A leucine on a short helix of the PAS domain-containing protein from Hoeflea marked the site examined here. Valines, prolines and an isoleucine joined it in a largely nonpolar surface, which also included lysines, glutamines and a threonine.

Target sequence: MTTHIAPSDFLLPARVHSRIDAFYALWRENCRGGLPEAAQFNLTLLSSTYPLLARIGMDAAGKTLMWRDVAHAGHWPFKTPVKGRPVLQSVPVASIKRVVAAFQQTLSSGIPDYYEATSWSNDGQTVSMARIAVPVSGKSGRELLAYWEVL

Starting design, a 69-residue minibinder: MTGWTYYLYAYIFARQKGDIKLADKIFEKSDEIDLDKELDFEEFQEIMSKLIPDFSDFTLESFEKIANQ

Co-folded model of the target and the binder:
């Protein structure tokens, strides 16, 4: 059954970081007639503008969130994502329940998710981050692109 | 409550303690659990204790604490 993806059911807050807004707009431009194909987003090319960008999908069993592609980015403020490894291994423990729920909801509903939170860095410094997750069509089913911005 | 939920909260528990080896074992052994099966905590604890010798530190109290976060 095809789920209607209606970006209008999701609204970014009025004031977000300009790169969050730009990334969401880029995704929106590619939503012509349905979810954009994951292949339309070249993370290597996008990494110069969106350094904390990754593509996430489910494993074959449909149970584990996996890093499917990772931009060759600067400094990740959490454990560096590694293509082919579980997402959970990178997510700060305080955020696991929220991140899993948000990503699973985007994968199941096809609706983007936006969240702002304070996070901890490996240096013990507090870092504020924004996260936008947008759905895309992968070869083996729905996936998402997640972009983080240090605030 | 399903095996998936108990597994996830056990994983969180291990991460909160900084016990990376336990966290990795819990993740590795998730393939040996029927994650869709309805379980009570005692059933889950029994299954995992057979799979991971040091699993006994994940108690019902620990589970409930994480569930209420």
């Amino acid at each position: 059954m095809t789920t209607h993806i209606a970006p209008s059911d999701f609204l970014l807050p009025a004031r977000v970081h300009s790169r969050i807004d730009a990334f969401y707009a880029l995704w929106r431009e590619n939503c012509r007639g349905g979810l954009p194909e994951a292949a339309q987003f070249n993370l290597t090319l996008l990494s110069s503008t969106y350094p904390l960008l990754a593509r996430i999908g489910m494993d074959a069993a449909g149970k584990t969130l996996m890093w499917r592609d990772v931009a060759h980015a600067g400094h990740w403020p959490f454990k560096t994502p590694v293509k082919g490894r579980p997402v959970l291994q990178s997510v700060p423990v305080a955020s696991i329940k929220r991140v899993v729920a948000a990503f699973q909801q985007t994968l199941s509903s096809g609706i983007p998710d936006y969240y702002e939170a304070t996070s901890w860095s490996n240096d013990g410094q507090t870092v504020s981050m924004a996260r936008i997750a947008v759905p895309v069509s992968g070869k083996s089913g729905r996936e998402l692109l997640a972009y983080w911005e240090v605030l | 409550m399903t095996g998936w939920t108990y597994y996830l909260y056990a994983y969180i528990f291990a991460r909160q303690k900084g016990d990376i080896k336990l966290a990795d074992k819990i993740f590795e052994k998730s393939d040996e659990i029927d994650l869709d099966k309805e379980l009570d905590f005692e059933e889950f604890q029994e299954i995992m204790s057979k799979l991971i010798p040091d699993f006994s530190d994940f108690t019902l109290e620990s589970f409930e604490k994480i569930a209420n976060q």

All structures and binding effects described here were computed, and none was measured in an experiment.

In the starting design, the binder's first helix laid Trp4, Leu8, Tyr9, Tyr11, Ile12, Arg15 and Gln16 along the target surface running from Leu88 to Gln104. Binder Phe27, on the second helix, met target Thr64 and Pro86, while binder Leu35 rested against target Lys63. At the binder's C-terminus, the backbone of Ile66, Ala67 and Gln69 formed hydrogen bonds with target Lys97. Each variant was made from the running best and compared with it, beginning with this design.

The Leu8Glu edit, in the first helix, was predicted to weaken binding. The original leucine had rested against target Leu88, whereas the glutamate variant could not be placed on the target with confidence. A carboxylate is costly to take out of water, and this nonpolar patch probably offered nothing in return. Leucine was retained.

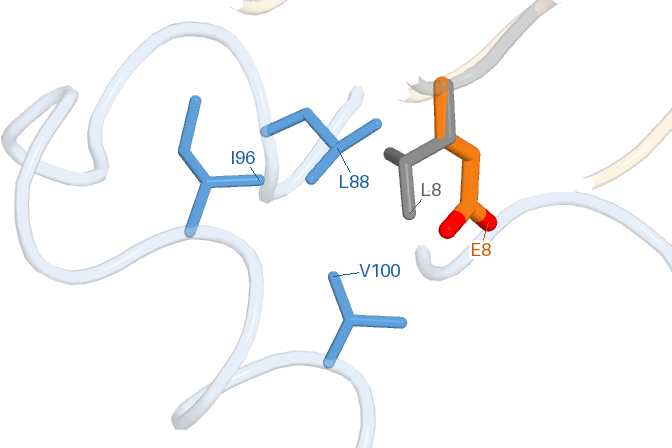
Leu8Glu is overlaid on the earlier design's pose, with the old side chain in gray, the new one in orange and target Leu88, Ile96 and Val100 in blue. These views use one predicted model apiece and draw its polar contacts as dashes; only those that persist from model to model count as bonds in the text.

Tyr11Trp, one turn along the same helix, also weakened predicted binding and was dropped. The tyrosine had lain across target Leu88 and Ile96, but no reliable binding arrangement emerged with tryptophan. Both side chains are aromatic, so the larger indole may have fitted the available space less well.

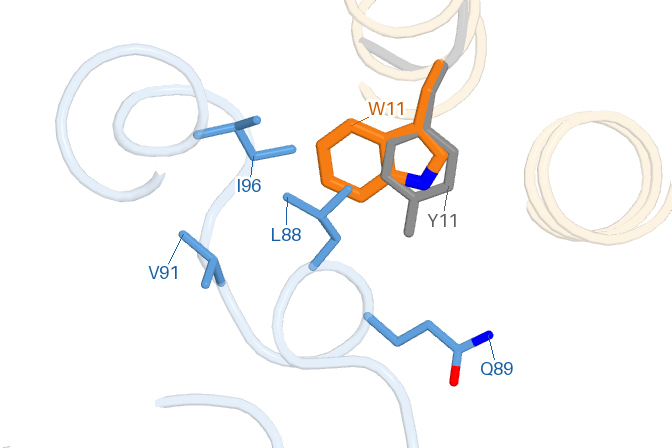
Tyr11Trp is superimposed on the earlier pose beside target Leu88, Gln89, Val91 and Ile96.

In the second helix, Phe27Lys was predicted to weaken binding and was not adopted. The phenyl ring had covered target Thr64 and Pro86, and the variant's position on the target was uncertain. Lysine plausibly gave up nonpolar contact while bringing a positive charge toward a target loop that already carried Lys63.

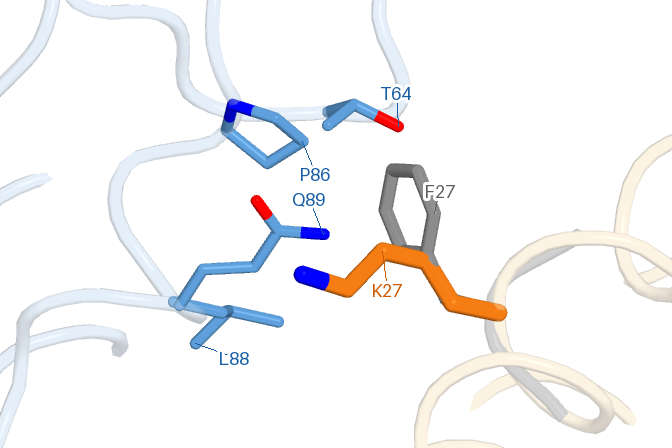
Phe27Lys is laid onto the earlier pose with target Thr64, Pro86, Leu88 and Gln89.

Modelled binding weakened with Ile66Phe, in the fourth helix, so the starting design remained the running best. The isoleucine had engaged target Lys97 through its backbone, and the phenylalanine variant gave no dependable pose. A backbone hydrogen bond needs no particular side chain, so the effect may have been indirect, with the ring disturbing how this end of the binder sat.

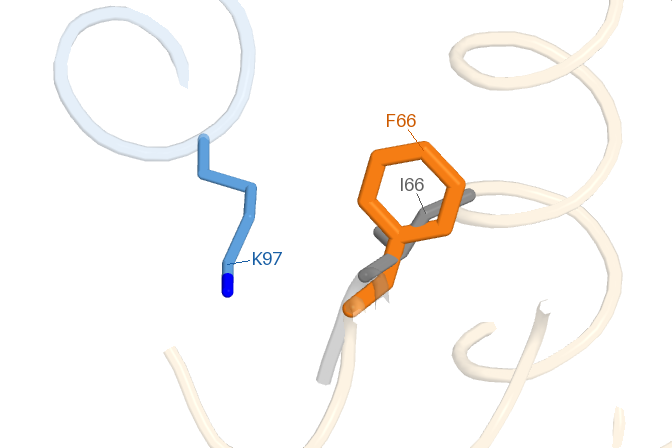
Ile66Phe is overlaid on the earlier pose next to target Lys97.

Trp4Thr, near the start of the first helix, left predicted binding about the same. Tryptophan had leaned on target Val100 and Gln104. Threonine made no lasting contact with the target, but binder Leu8 now reached Val100, which may have offset the loss. The large ring thus appeared dispensable, although the edit was not carried forward.

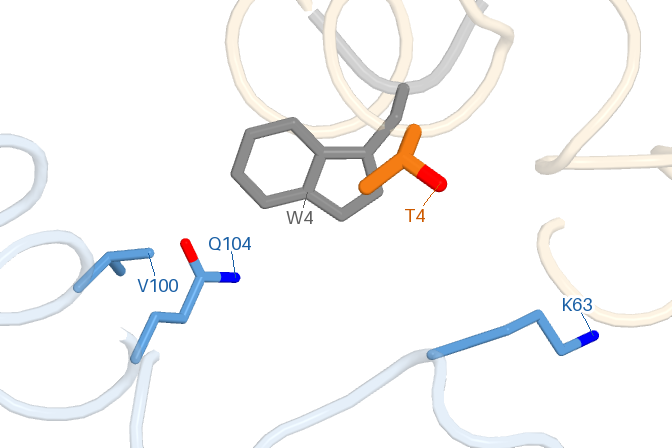
Trp4Thr is shown with target Lys63, Val100 and Gln104.

The Ile12Phe variant was predicted to bind more weakly and was set aside. From the first helix, isoleucine had fitted against target Ile96 and Lys97; with phenylalanine, the complex was poorly defined. Because the side chain stayed nonpolar, size or shape was the likelier difficulty.

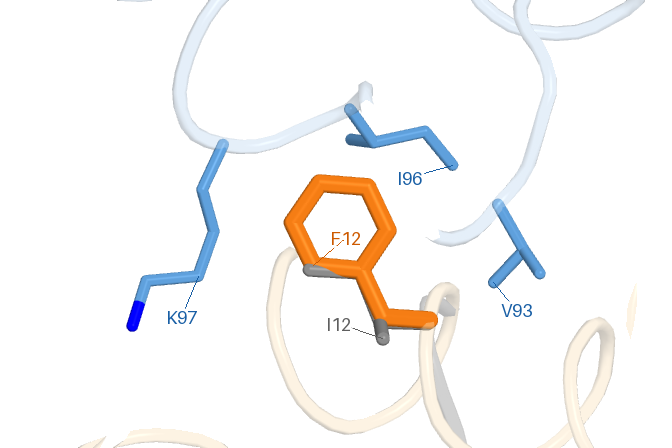
Ile12Phe is superimposed on the earlier pose with target Val93, Ile96 and Lys97.

Ile20Pro, in the second helix, made little difference to predicted binding and was not kept. The isoleucine had no persistent contact with the target, consistent with a tolerant position. The variant's pose was uncertain, however, so it remained unclear how well the interface was preserved.

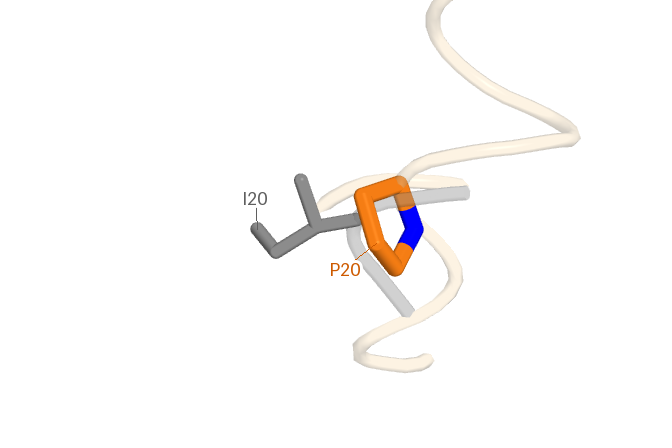
Ile20Pro is shown with no target residue near enough to be drawn.

Back in the first helix, Ile12Tyr was predicted to weaken binding, and isoleucine stayed. No trustworthy arrangement replaced its contacts with target Ile96 and Lys97. Tyrosine fared as phenylalanine had, which pointed to the ring they share more than to the hydroxyl.

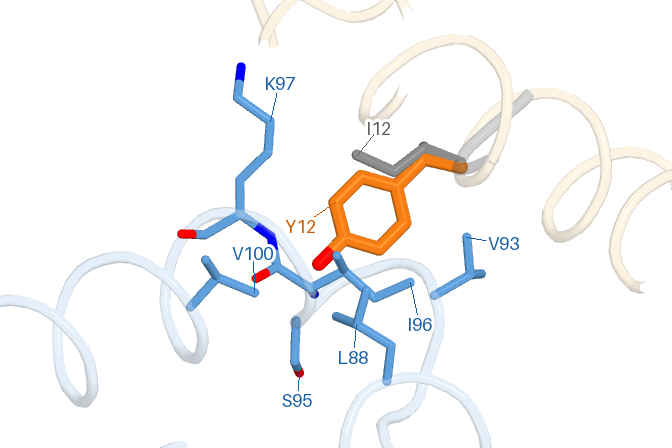
Ile12Tyr is laid onto the earlier pose among target Leu88, Val93, Ser95, Ile96, Lys97 and Val100.

With Asp24Ala, in the second helix, computed binding was essentially unchanged, and the running best stood. The aspartate had no steady partner on the target in the starting design, so its charge probably contributed little at that stage. The alanine variant could not be positioned confidently, which left this reading tentative.

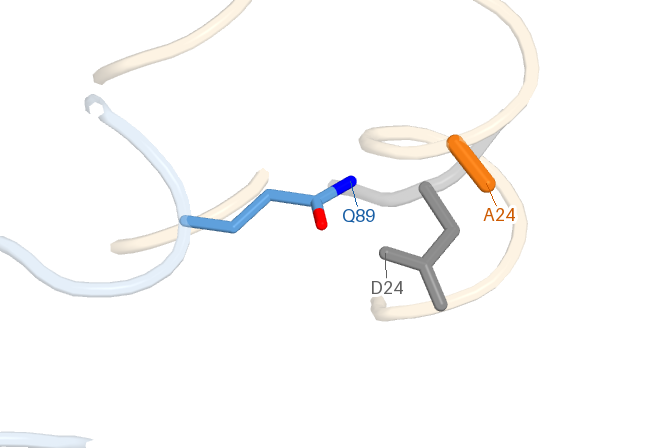
Asp24Ala is shown near target Gln89.

Ile12Trp weakened predicted binding and was discarded. Where isoleucine had nestled against target Ile96 and Lys97, tryptophan yielded no well-defined complex. All three aromatic replacements had now done worse, suggesting that the space between the binder and target helices suited a compact, branched side chain.

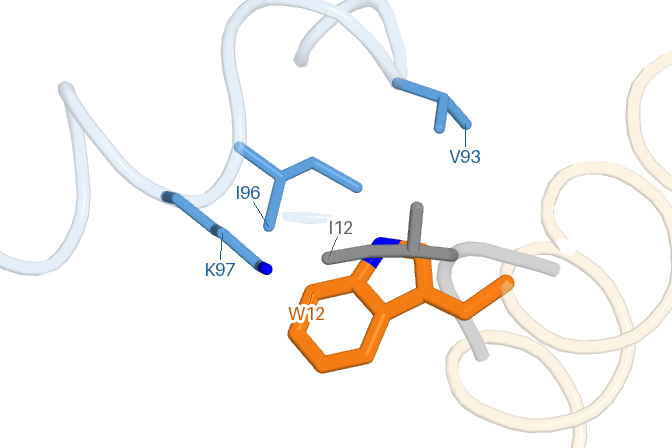
Ile12Trp is shown with target Val93, Ile96 and Lys97.

The Trp4Tyr edit was predicted to strengthen binding, and this variant became the running best. Tyrosine gave up tryptophan's contact with target Val100, but stayed against Gln104 and added a hydrogen bond to it. Elsewhere, binder Ser30 gained a hydrogen bond to target Lys63. A phenol can offer a glutamine both a flat surface and a polar partner. Since threonine had brought no gain despite its own hydroxyl, the reach of tyrosine probably mattered, though the Ser30 contact may also have contributed.

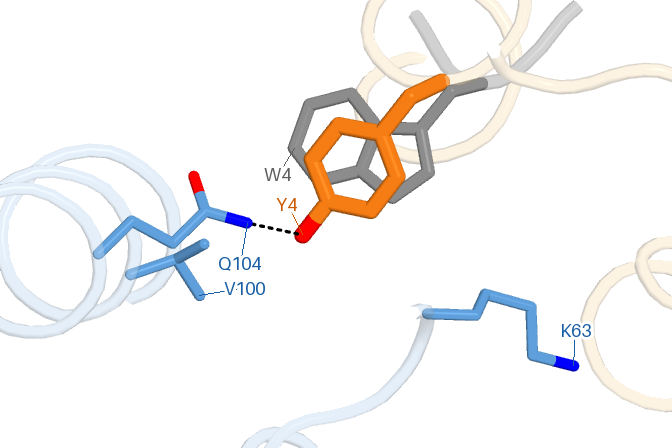
Trp4Tyr is shown with target Lys63, Val100 and Gln104.

On that background, Phe27Met strengthened predicted binding and was carried forward with Trp4Tyr. Phenylalanine had touched target Thr64 and Pro86, whereas methionine touched Pro86 and Leu88. Its flexible chain thus exchanged a partly polar neighbor for the leucine of the hydrophobic patch. Lysine, also flexible but charged, had done worse here, so the benefit probably depended on being both adaptable and nonpolar.

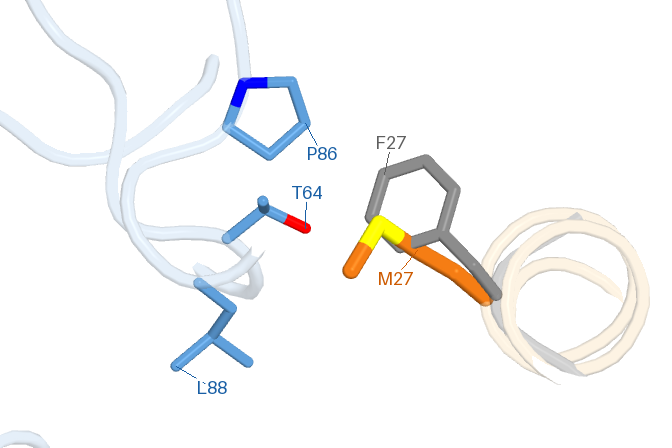
Phe27Met is shown beside target Thr64, Pro86 and Leu88.

Asp54Asn, in a binder loop, had no appreciable effect on predicted binding and was not retained. Neither side chain engaged the target consistently. A hydrogen bond appeared between the backbone of binder Met27 and target Lys63, but brought no evident advantage in this variant.

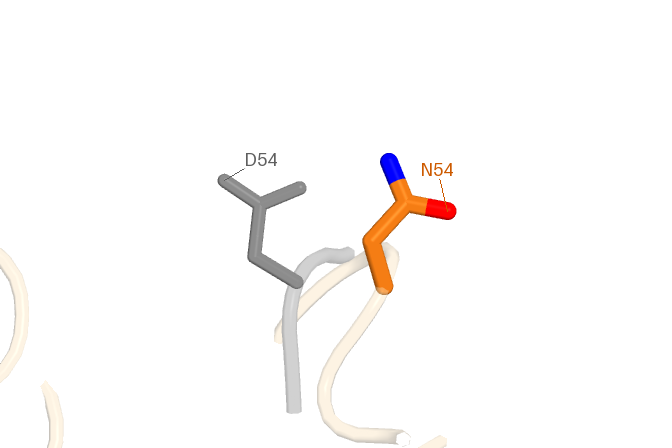
Asp54Asn is shown with no target residue within drawing distance.

Arg15Val, in the first helix, was predicted to weaken binding greatly and was rejected. Arginine had hydrogen-bonded to the backbone of target Leu88 and Val91 while lying against Val93, and the valine variant had no reliable pose. Arginine's long chain can cross a nonpolar surface and deliver hydrogen-bond donors to backbone carbonyls. Valine has neither the length nor the donors, so the edit probably removed an anchor that fixed the helix on the target.

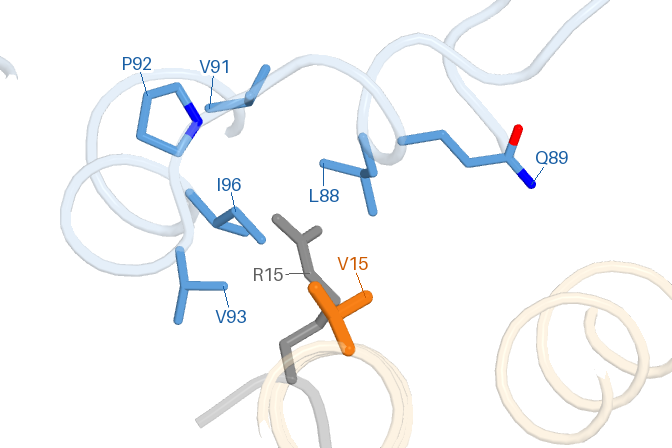
Arg15Val is shown with target Leu88, Gln89, Val91, Pro92, Val93 and Ile96.

Predicted binding weakened with Leu35Val, in the loop after the second helix, and leucine was kept. Both side chains touched target Lys63, but their surroundings differed. Binder Asp31 lost the salt bridge it made with Lys63 in the running best and came close to the like-charged target Asp59. The backbone of binder Ile33 gained a hydrogen bond to Lys63, apparently too little to compensate. The shorter side chain may have shifted this region into a poorer arrangement of charges.

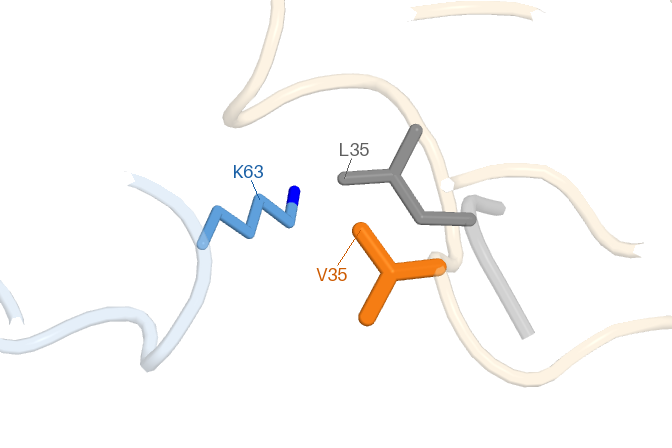
Leu35Val is shown against target Lys63.

Ile47Ala, in the third helix, was predicted to strengthen binding and joined Trp4Tyr/Phe27Met in the running best. Neither isoleucine nor alanine was in sustained contact with the target. The backbone of binder Met27 gained a hydrogen bond to target Lys63, but the same bond had accompanied Asp54Asn without benefit, so the contacts alone did not explain the result. An adjustment in how the binder's helices packed together was one possibility.

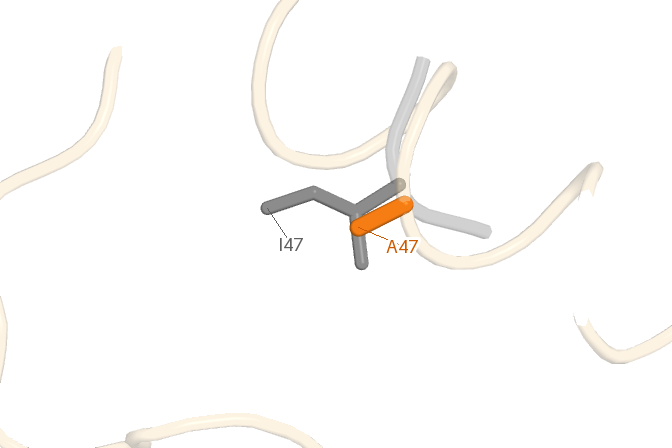
Ile47Ala is shown with no target residue close enough to appear.

Met27Phe, which restored the starting residue, weakened predicted binding by a wide margin, and methionine was retained. The backbone hydrogen bond to target Lys63 and the contact with Pro86 both persisted, but the ring returned to Thr64 and no longer reached Leu88. This reversal supported the inference that methionine's value lay in the fit of its side chain against Leu88.

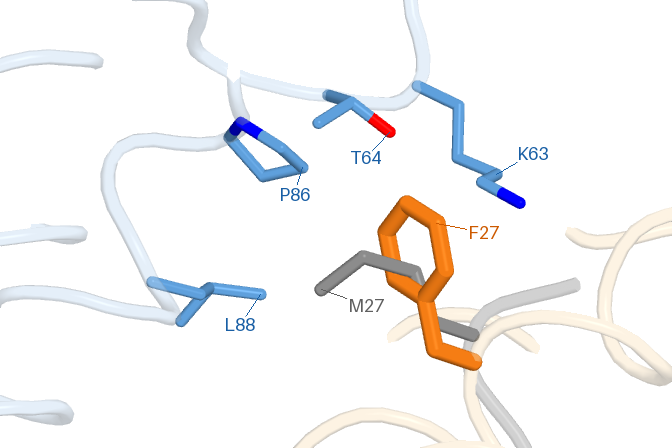
Met27Phe is shown with target Lys63, Thr64, Pro86 and Leu88.

Ile66Val left modelled binding much as it was and was not adopted. Valine preserved the backbone hydrogen bond to target Lys97. Binder Asp31 came near target Asp59, this time without losing its salt bridge and with no clear penalty. Taken with Ile66Phe, the result suggested that this position accepted a smaller branched side chain more readily than a ring.

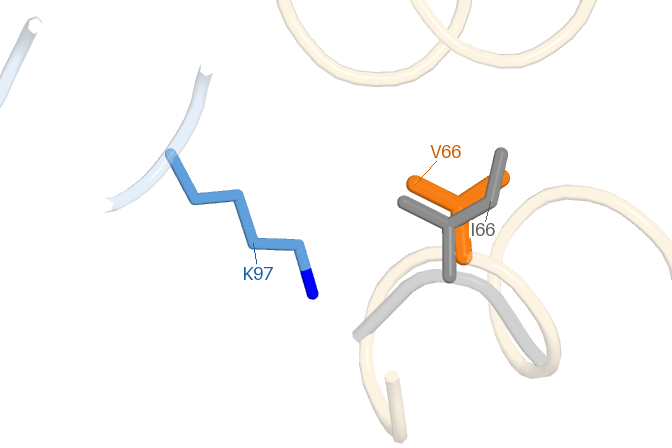
Ile66Val is shown next to target Lys97.

The best design overall was Trp4Tyr/Phe27Met/Ile47Ala. It was predicted to bind far more strongly than the starting design, and its interface was modelled with confidence.

Final sequence: MTGYTYYLYAYIFARQKGDIKLADKIMEKSDEIDLDKELDFEEFQEAMSKLIPDFSDFTLESFEKIANQ

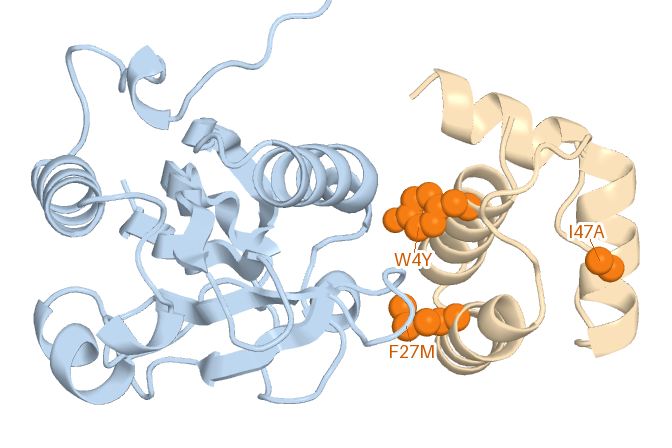
The whole final complex is shown with the target in pale blue, the binder in pale orange and the Trp4Tyr/Phe27Met/Ile47Ala side chains as orange spheres.

Taken together, the predictions favored a binder that covered target Leu88, Ile96 and Val100 with closely fitting side chains and secured them with polar contacts. On the binder's first helix, this meant leucine at position 8, which lay against Val100 in the final complex, tyrosine at 11 and a compact isoleucine at 12. It also meant arginine at 15 to reach the backbone of target Leu88 and Val91, and tyrosine at 4 to hydrogen-bond with target Gln104. On the second helix, a flexible, nonpolar methionine at 27 was preferred for spanning target Pro86 and Leu88.

Around that center, binder Ser30, Asp31, Leu35 and the Met27 backbone held target Lys63, while binder Tyr9 and the C-terminal backbone met target Lys97. Binder Asp24 hydrogen-bonded to target Gln89 in the final complex, although replacing it earlier had changed little. Away from the interface, alanine was favored over isoleucine at binder position 47, for reasons that remained unclear. The predictions argued against glutamate at 8 or lysine at 27, where charge faced nonpolar surface, and against aromatic rings at 12, 27 and 66, a larger ring at 11 and a shorter side chain at 35. The largest predicted losses came from giving up binder Arg15 or Met27, both of which engaged target Leu88.